# Side-chain chemistry at the interface of a nanobody and an EthD family reductase

The chosen site on this bacterial EthD family reductase poses a mixed chemical problem. Nonpolar side chains lie among acidic and basic ones, across both helix and strand, so a binder must cover hydrophobic surface without stranding charges away from water. The binder here is a nanobody, and both chains are numbered sequentially. Every verdict on binding is computed from predicted structures, and nothing is measured.

Target sequence: MPKVVITAQVEDPVKWEKGFRTHGNLFKSQTVTKPINFATITGNHVAVCAEPDDLGTFMKVLDSPATAEAMASDGVKRETVKVFVLDKEFKV

Starting nanobody: EVQLVESGGGVVQPGGSLRLSCAASGFLVSRNMMYWYRQAAGIERELIAAINSDGTTVYVDSVKGRFTISRDNSENTMYLQMNSLRAEDTGLYYCARQRLVPGGNVYTFSSIWGQGTLVTVSS

Predicted complex (target, then binder):
Amino acid sequence: MPKVVITAQVEDPVKWEKGFRTHGNLFKSQTVTKPINFATITGNHVAVCAEPDDLGTFMKVLDSPATAEAMASDGVKRETVKVFVLDKEFKV
Amino acid sequence: EVQLVESGGGVVQPGGSLRLSCAASGFLVSRNMMYWYRQAAGIERELIAAINSDGTTVYVDSVKGRFTISRDNSENTMYLQMNSLRAEDTGLYYCARQRLVPGGNVYTFSSIWGQGTLVTVSS
Repeated sequence: MPKVVITAQVEDPVKWEKGFRTHGNLFKSQTVTKPINFATITGNHVAVCAEPDDLGTFMKVLDSPATAEAMASDGVKRETVKVFVLDKEFKV
Repeated sequence: EVQLVESGGGVVQPGGSLRLSCAASGFLVSRNMMYWYRQAAGIERELIAAINSDGTTVYVDSVKGRFTISRDNSENTMYLQMNSLRAEDTGLYYCARQRLVPGGNVYTFSSIWGQGTLVTVSS
């Protein structure tokens, strides 16, 4: 199951995190049932790591009006969003 | 050439109504996820409504029950019916086509915007 990393600029990282923590049902619809790890960094950037159960459904819902509404509510700048599909592993 | 042209903006009193149009060329509205955004002075564009290719609609809380997004596929045009307008609805209204597109293992949102139509709500 590939992990997905999403990076973006946001208007306000505090506002973003507050909203982000309210989207449990949306994340379930994206087939994300495992914990989501995330960070806020300088310059109003955020990073999110999720492990969806079905990548196809995850990408389809990510590209849907429901996710657009959530991003807007959280102050995400859509033009800055990058979605990295992690398909390689180095076992230590 | 891909283009979006908004129209129908104007000056209206609080409580009034306006209907905005978004005429598309170079692609079919019916096959794309389409969005309405608005921009008040000094603020970044904010999403207000969206319609998926299957007709599913989404509204932000501030406009639910007052605004209705729709489309006419024969005219290749999307609409925004705005009722019960308030002063805070004043702004430049844009339609957009947005979709997530690949660039290798990295996906980004691709956006096409219109030039906007101005809505002013004042007494």

At the start, the nanobody's CDR1 and CDR2 loops meet the target around helical Pro65, while CDR3 runs along the target strand from Lys82 to Val85. Each trial applies its swaps to the best design so far and is compared with it.

## Trial 1

Ala50Met + Leu100Arg replaces an alanine that grazes target Pro65 and a leucine that rests on target Leu62 and Asp63, with a backbone hydrogen bond to the latter. The variant ranks far worse and is dropped. No reliable bound arrangement emerges. Crowding by methionine or burial of the arginine's charge could each be responsible.

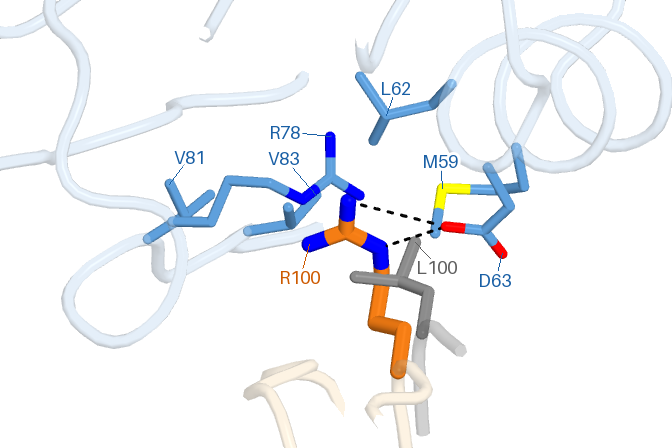
Leu100Arg near target Leu62 and Asp63, with the old side chain gray, the new one orange and target residues blue. Dashes in these pictures mark polar contacts in a single prediction; some don't hold up in repeat predictions, and the text doesn't count them.

## Trial 2

In Gln98Glu + Leu100Lys + Asn105Leu + Phe109Thr, the same leucine changes with other CDR3 residues. Gln98 brushes target Asp63 and Arg78, Asn105 pairs its backbone with target Val85, and Phe109 lies against target Met71, Arg78 and Val81. Predicted affinity falls steeply, so the starting design stays. The model cannot place this variant with confidence, plausibly because two nonpolar contact residues are gone.

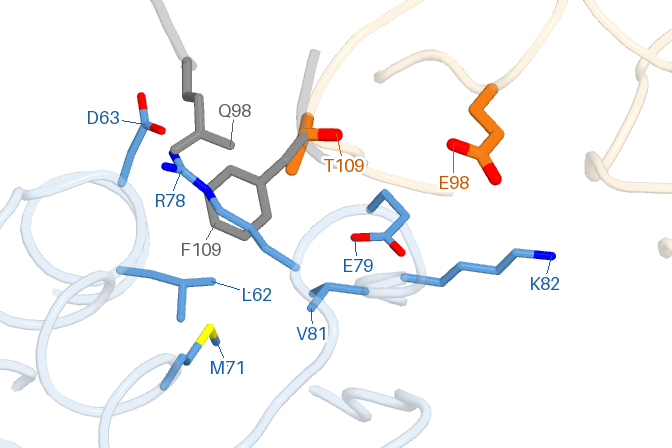
Phe109Thr and Gln98Glu, with target Asp63, Met71, Arg78 and Val81.

## Trial 3

Arg99Ser + Asn105Asp + Phe109Tyr + Ser111Asn revisits binder positions 105 and 109. Arg99 only skims target Asp63, and Ser111 has no lasting contact. The combination ranks worse and is set aside. Tyr109 keeps the ring's contacts and hydrogen-bonds to the backbone of target Leu62. However, Asp105 leaves the strand and binder Glu44 loses its salt bridge to target Lys77, losses that may outweigh the new bond.

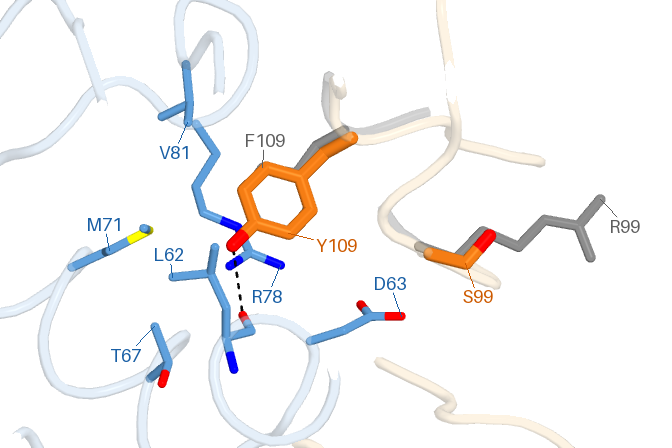
Phe109Tyr and Arg99Ser, with target Leu62, Asp63, Met71 and Arg78.

## Trial 4

Gln98Asp + Arg99Asn + Val106Gln + Ser111Lys alters CDR3 residues with little or no contact, apart from Val106, which sits on target Phe84. By the model, this variant is far less likely to bind, and it is discarded. Its placement is uncertain, leaving the cause open, although an acid at binder position 98 might repel target Asp63.

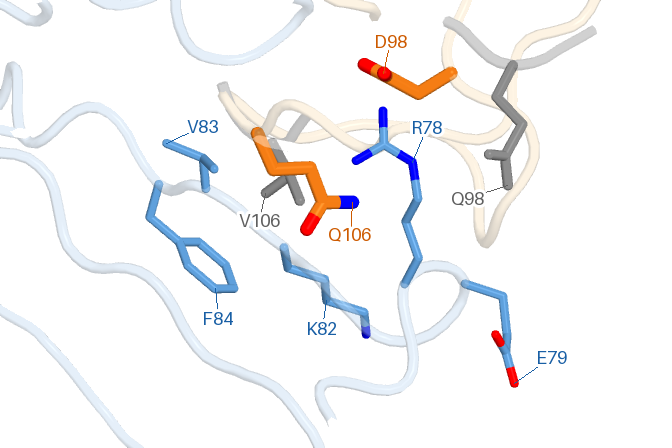
Val106Gln and Gln98Asp, with target Arg78, Lys82 and Phe84.

## Trial 5

Tyr59Arg + Leu100Asn changes a CDR2 tyrosine at the fringe of target Glu69 and the leucine covering target Leu62 and Asp63. The pair is predicted to diminish binding greatly and is not kept. No dependable complex results. All three polar replacements of binder Leu100 accompany large losses, suggesting a need for nonpolar packing, though none is tested alone.

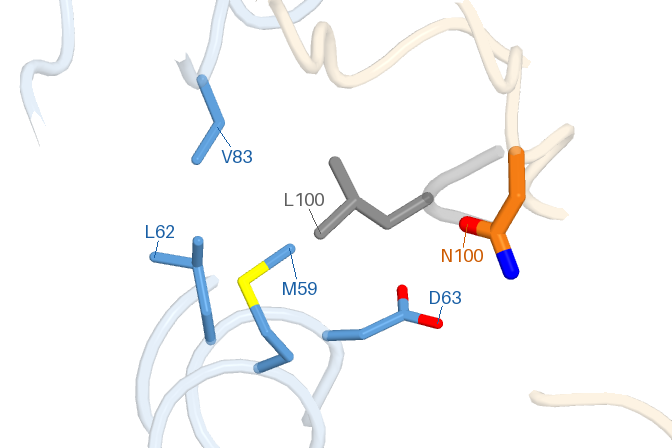
Leu100Asn overlaid on the earlier design's pose, with target Met59, Leu62, Asp63 and Val83.

## Trial 6

Val106Ile + Phe109Trp enlarges both the valine on target Phe84 and the ring against target Met71, Arg78 and Val81. Predicted affinity rises, making this the best design so far. Ile106 stays on Phe84, while Trp109 reaches target Leu62 and Asp63 as well as Arg78 and Val81. The broader indole probably fills this hollow more completely.

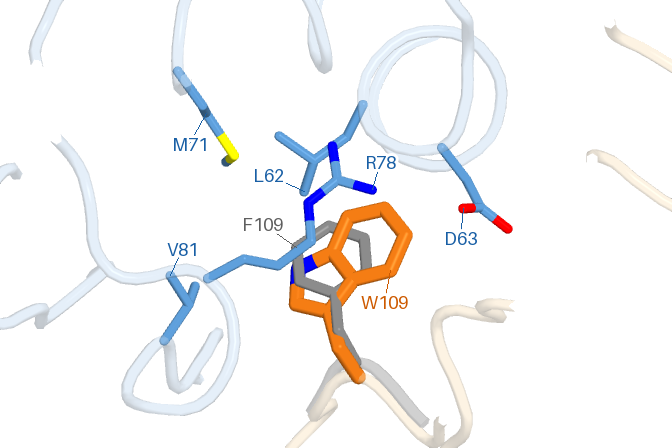
Phe109Trp among target Leu62, Asp63, Met71, Arg78 and Val81.

## Trial 7

Asn52Asp + Tyr59His lies in CDR2, where the asparagine leans on target Pro65 and the tyrosine scarcely reaches target Glu69. The variant ranks better, and both swaps are carried forward. The new residues touch the same partners as the old ones, so these contacts do not explain the gain.

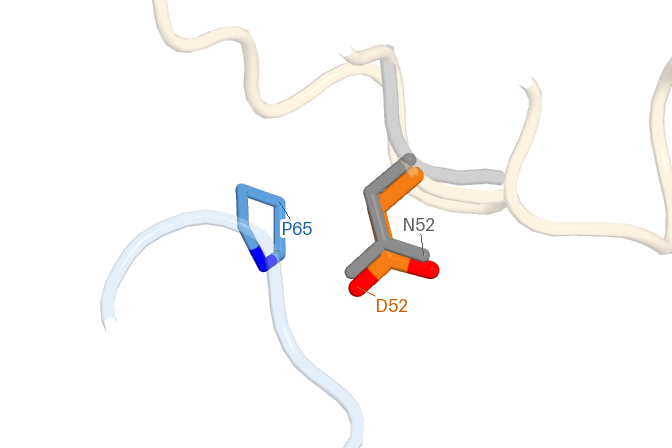
Asn52Asp beside target Pro65.

## Trial 8

Ile106Val + Trp109Phe restores the starting CDR3. Ile106 rests on target Phe84, and Trp109 now contacts target Leu62, Met71, Arg78 and Val81 while hydrogen-bonding to Asp63. The reversal ranks worse and is rejected. Valine still meets Phe84, but phenylalanine loses Leu62 and has no ring NH to offer Asp63, which is the likelier cost.

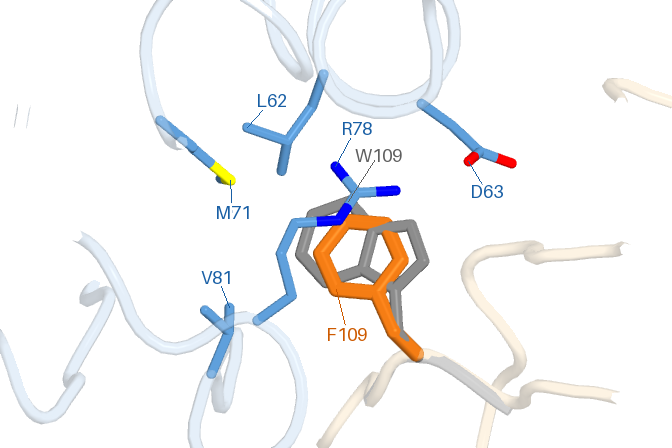
Trp109Phe, with target Leu62, Asp63, Met71, Arg78 and Val81.

## Trial 9

His59Lys + Trp109Gln exchanges the histidine bordering target Glu69 and the tryptophan bonded to target Asp63. A large fall in predicted affinity leaves the trial 7 design in place. Lys59 remains peripheral, Gln109 settles against target Arg78 and Glu79, and binder Thr108 loses its packing on target Lys82. New contacts elsewhere, including binder Leu100 on target Val83, apparently cannot replace the indole's surface.

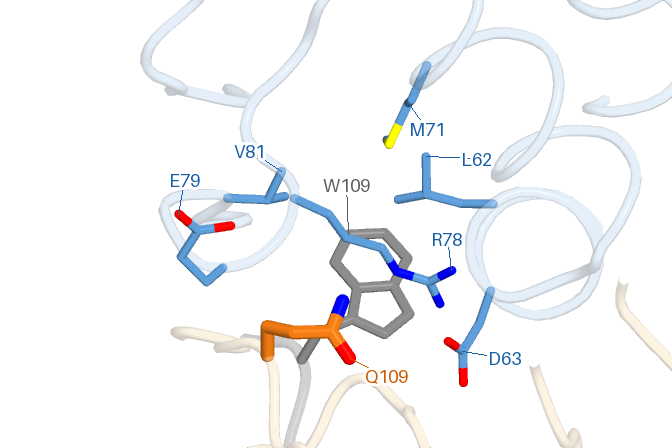
Trp109Gln, with target Leu62, Met71, Arg78 and Glu79.

## Trial 10

Ile106Trp + Trp109Gln puts tryptophan at the position facing target Phe84 and removes it from the hollow by target Met71. This variant ranks far worse and is also dropped. Trp106 lies on Phe84, but Gln109 only grazes target Arg78, Glu79 and Val81. Since this trial and the preceding one share Trp109Gln, that swap is the probable cause, and a ring elsewhere in the loop does not compensate.

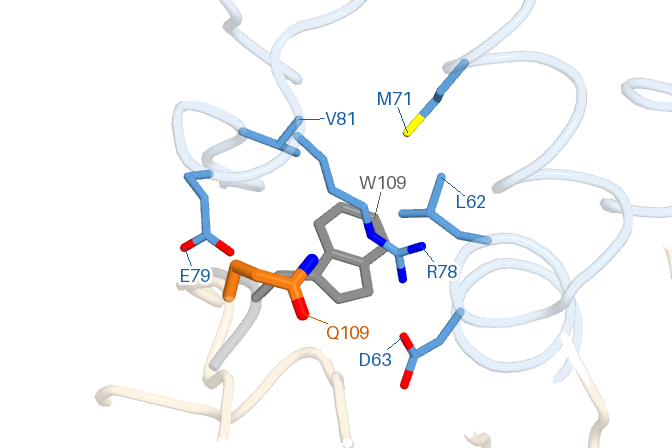
Trp109Gln, with target Met71, Arg78, Glu79 and Val81.

## Trial 11

Met33Thr + Thr57Ile + Gly103Arg + Ile106Val spans all three CDRs. Met33 covers target Ser64 and Pro65, Ile106 meets target Phe84, and the other two have no persistent contact. The set is predicted to boost binding and gives the new best design so far. Thr33 keeps Pro65, binder Ala50 now packs there too, and Val106 retains Phe84. A shorter residue at binder position 33 may let the helix sit closer, though no swap is isolated.

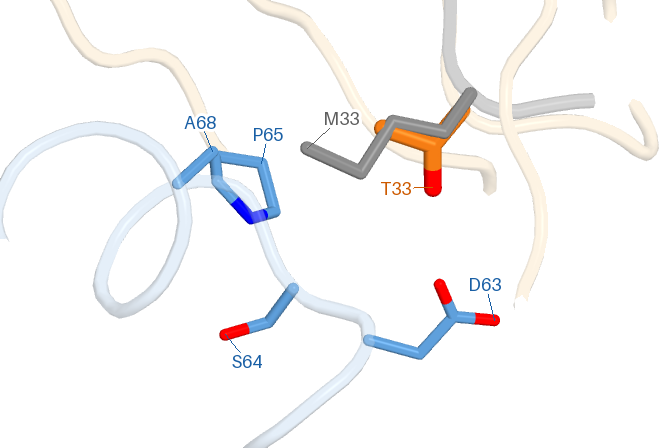
Met33Thr, with target Asp63, Ser64, Pro65 and Ala68.

## Trial 12

Val58Arg + Val106Tyr replaces one valine on target Pro65 and Glu69 and another on target Phe84. Predicted affinity is essentially unchanged, and the swaps are not adopted. Arg58 adds target Ala66 and a salt bridge to Glu69, while Tyr106 adds target Lys82. The cost of dehydrating and ordering larger side chains may cancel these extra contacts.

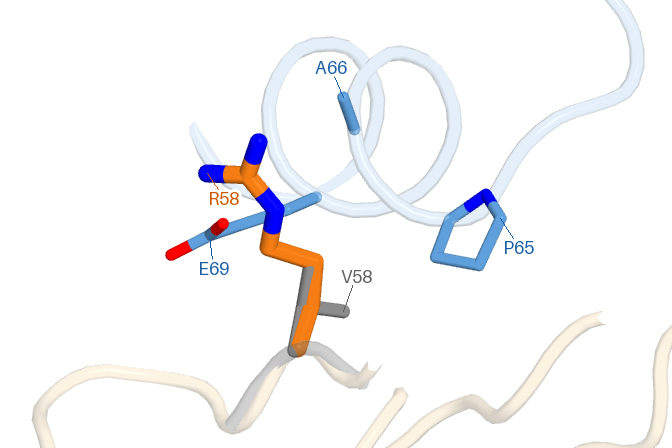
Val58Arg, with target Pro65, Ala66 and Glu69.

## Trial 13

Asn105Val + Val106Gln alters an asparagine now only loosely touching the target strand, along with the valine on target Phe84. The model finds this variant less likely to bind, and it is set aside. Val105 remains marginal, and Gln106 lies across target Lys82 and Phe84. A polar amide may suit that phenyl ring less well than aliphatic or aromatic side chains do.

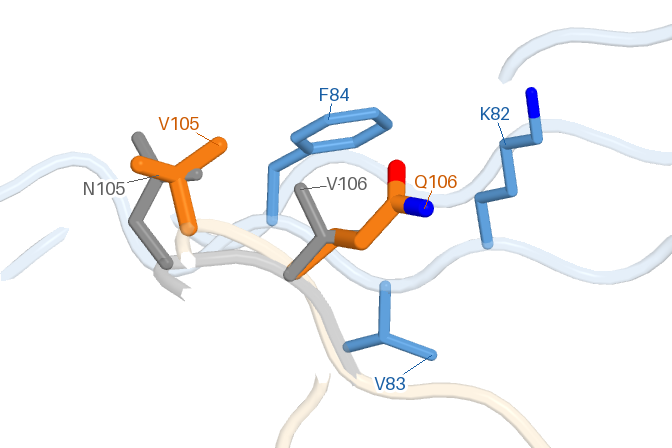
Val106Gln and Asn105Val, with target Lys82, Val83 and Phe84.

## Trial 14

Tyr107Ala + Thr108Arg changes the next residues along CDR3. Tyr107 contacts target Met59 and Val85 and pairs its backbone with Val83, while Thr108 leans on target Lys82. The variant ranks about level, so the trial 11 design stays. Ala107 loses the side-chain packing but keeps the backbone bond, and Arg108 still meets Lys82. The backbone may matter more than the ring here, unless the swaps offset each other.

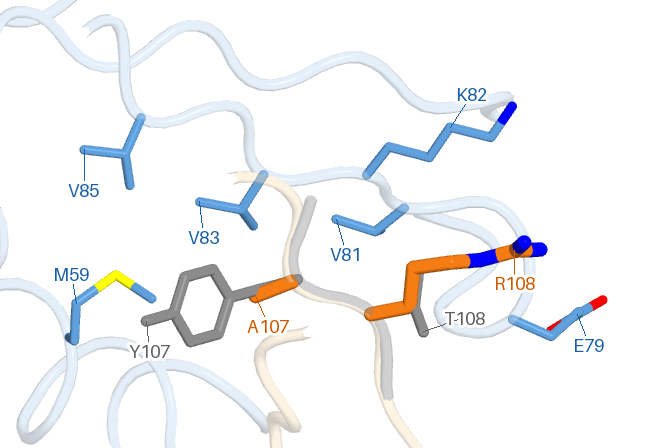
Tyr107Ala and Thr108Arg, with target Met59, Lys82, Val83 and Val85.

## Trial 15

In Thr33Asp + Ile51Met + Gln98Trp + Val106Trp, the outgoing threonine rests on target Pro65, which the isoleucine just brushes. Gln98 now hydrogen-bonds to target Arg78, and Val106 covers target Phe84. Predicted affinity falls, and the variant is dropped. Both tryptophans find packing partners, but the glutamine's bond disappears, Asp33 approaches target Asp63, and binder Lys64 loses a salt bridge to target Glu69. Poorer polar pairing plausibly outweighs the added surface.

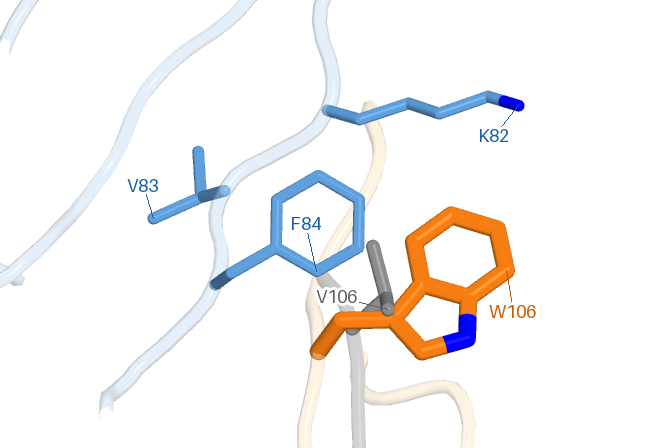
Val106Trp, with target Lys82, Val83 and Phe84.

## Trial 16

Gln98Ala + Thr108Val substitutes nonpolar residues for the glutamine bonded to target Arg78 and the threonine on target Lys82. The pair ranks worse and is not kept. Both new residues make only glancing contact, although binder Tyr35 gains packing on Arg78. Either the missing hydrogen bond or the looser fit at Lys82 could account for the decline.

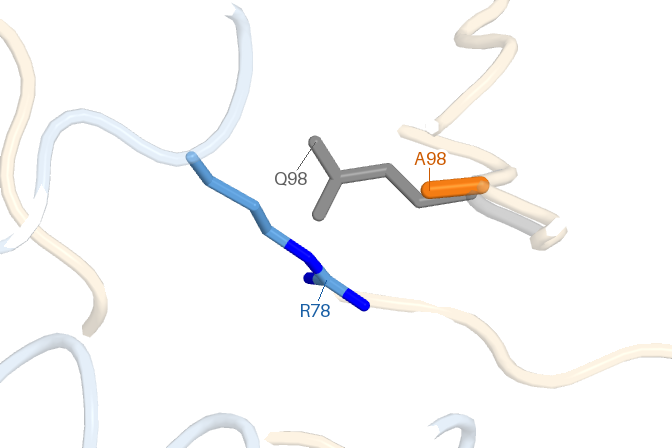
Gln98Ala beside target Arg78.

## What the predictions favor

The overall best is the trial 11 design, which ranks far better than the start and has a confidently predicted interface. It carries Met33Thr + Asn52Asp + Thr57Ile + Tyr59His + Gly103Arg + Phe109Trp.

Final nanobody: EVQLVESGGGVVQPGGSLRLSCAASGFLVSRNTMYWYRQAAGIERELIAAIDSDGTIVHVDSVKGRFTISRDNSENTMYLQMNSLRAEDTGLYYCARQRLVPRGNVYTWSSIWGQGTLVTVSS

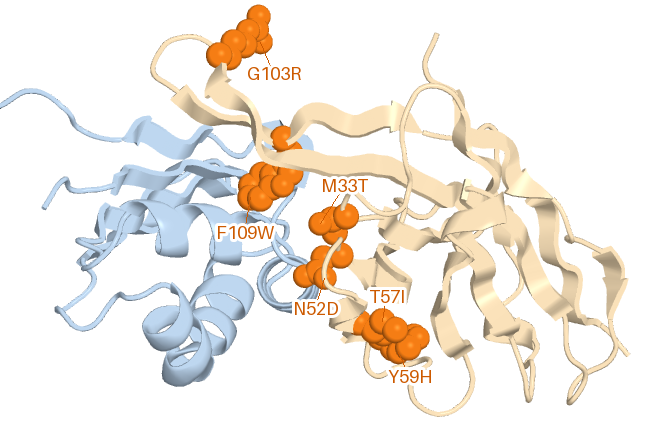
The final complex, with the target pale blue, the binder pale orange and side chains that differ from the start as orange spheres.

Because swaps come in groups, the preferences at single positions are inferences. The predictions favor an interface carried by CDR3, with tryptophan at binder position 109 covering target Leu62, Met71, Arg78 and Val81 and bonding to Asp63. Nearby, they favor a nonpolar leucine at binder position 100 and a glutamine at 98 that can accept a hydrogen bond from target Arg78. Along the strand, a modest hydrophobic residue at binder position 106 suffices for target Phe84, and position 107 appears to serve mainly through backbone pairing with target Val83.

Around target Pro65, the favored design presents compact side chains: Thr33, Ala50, Asp52 and Val58. Binder Asp54 and Lys64 add salt bridges to target Lys60 and Glu69, respectively. The predictions discourage polar replacements at binder position 100, small polar residues at 109, glutamine at 106 and acids close to target Asp63, and they give little reason to add bulk at 58 or 106 merely to gain contacts.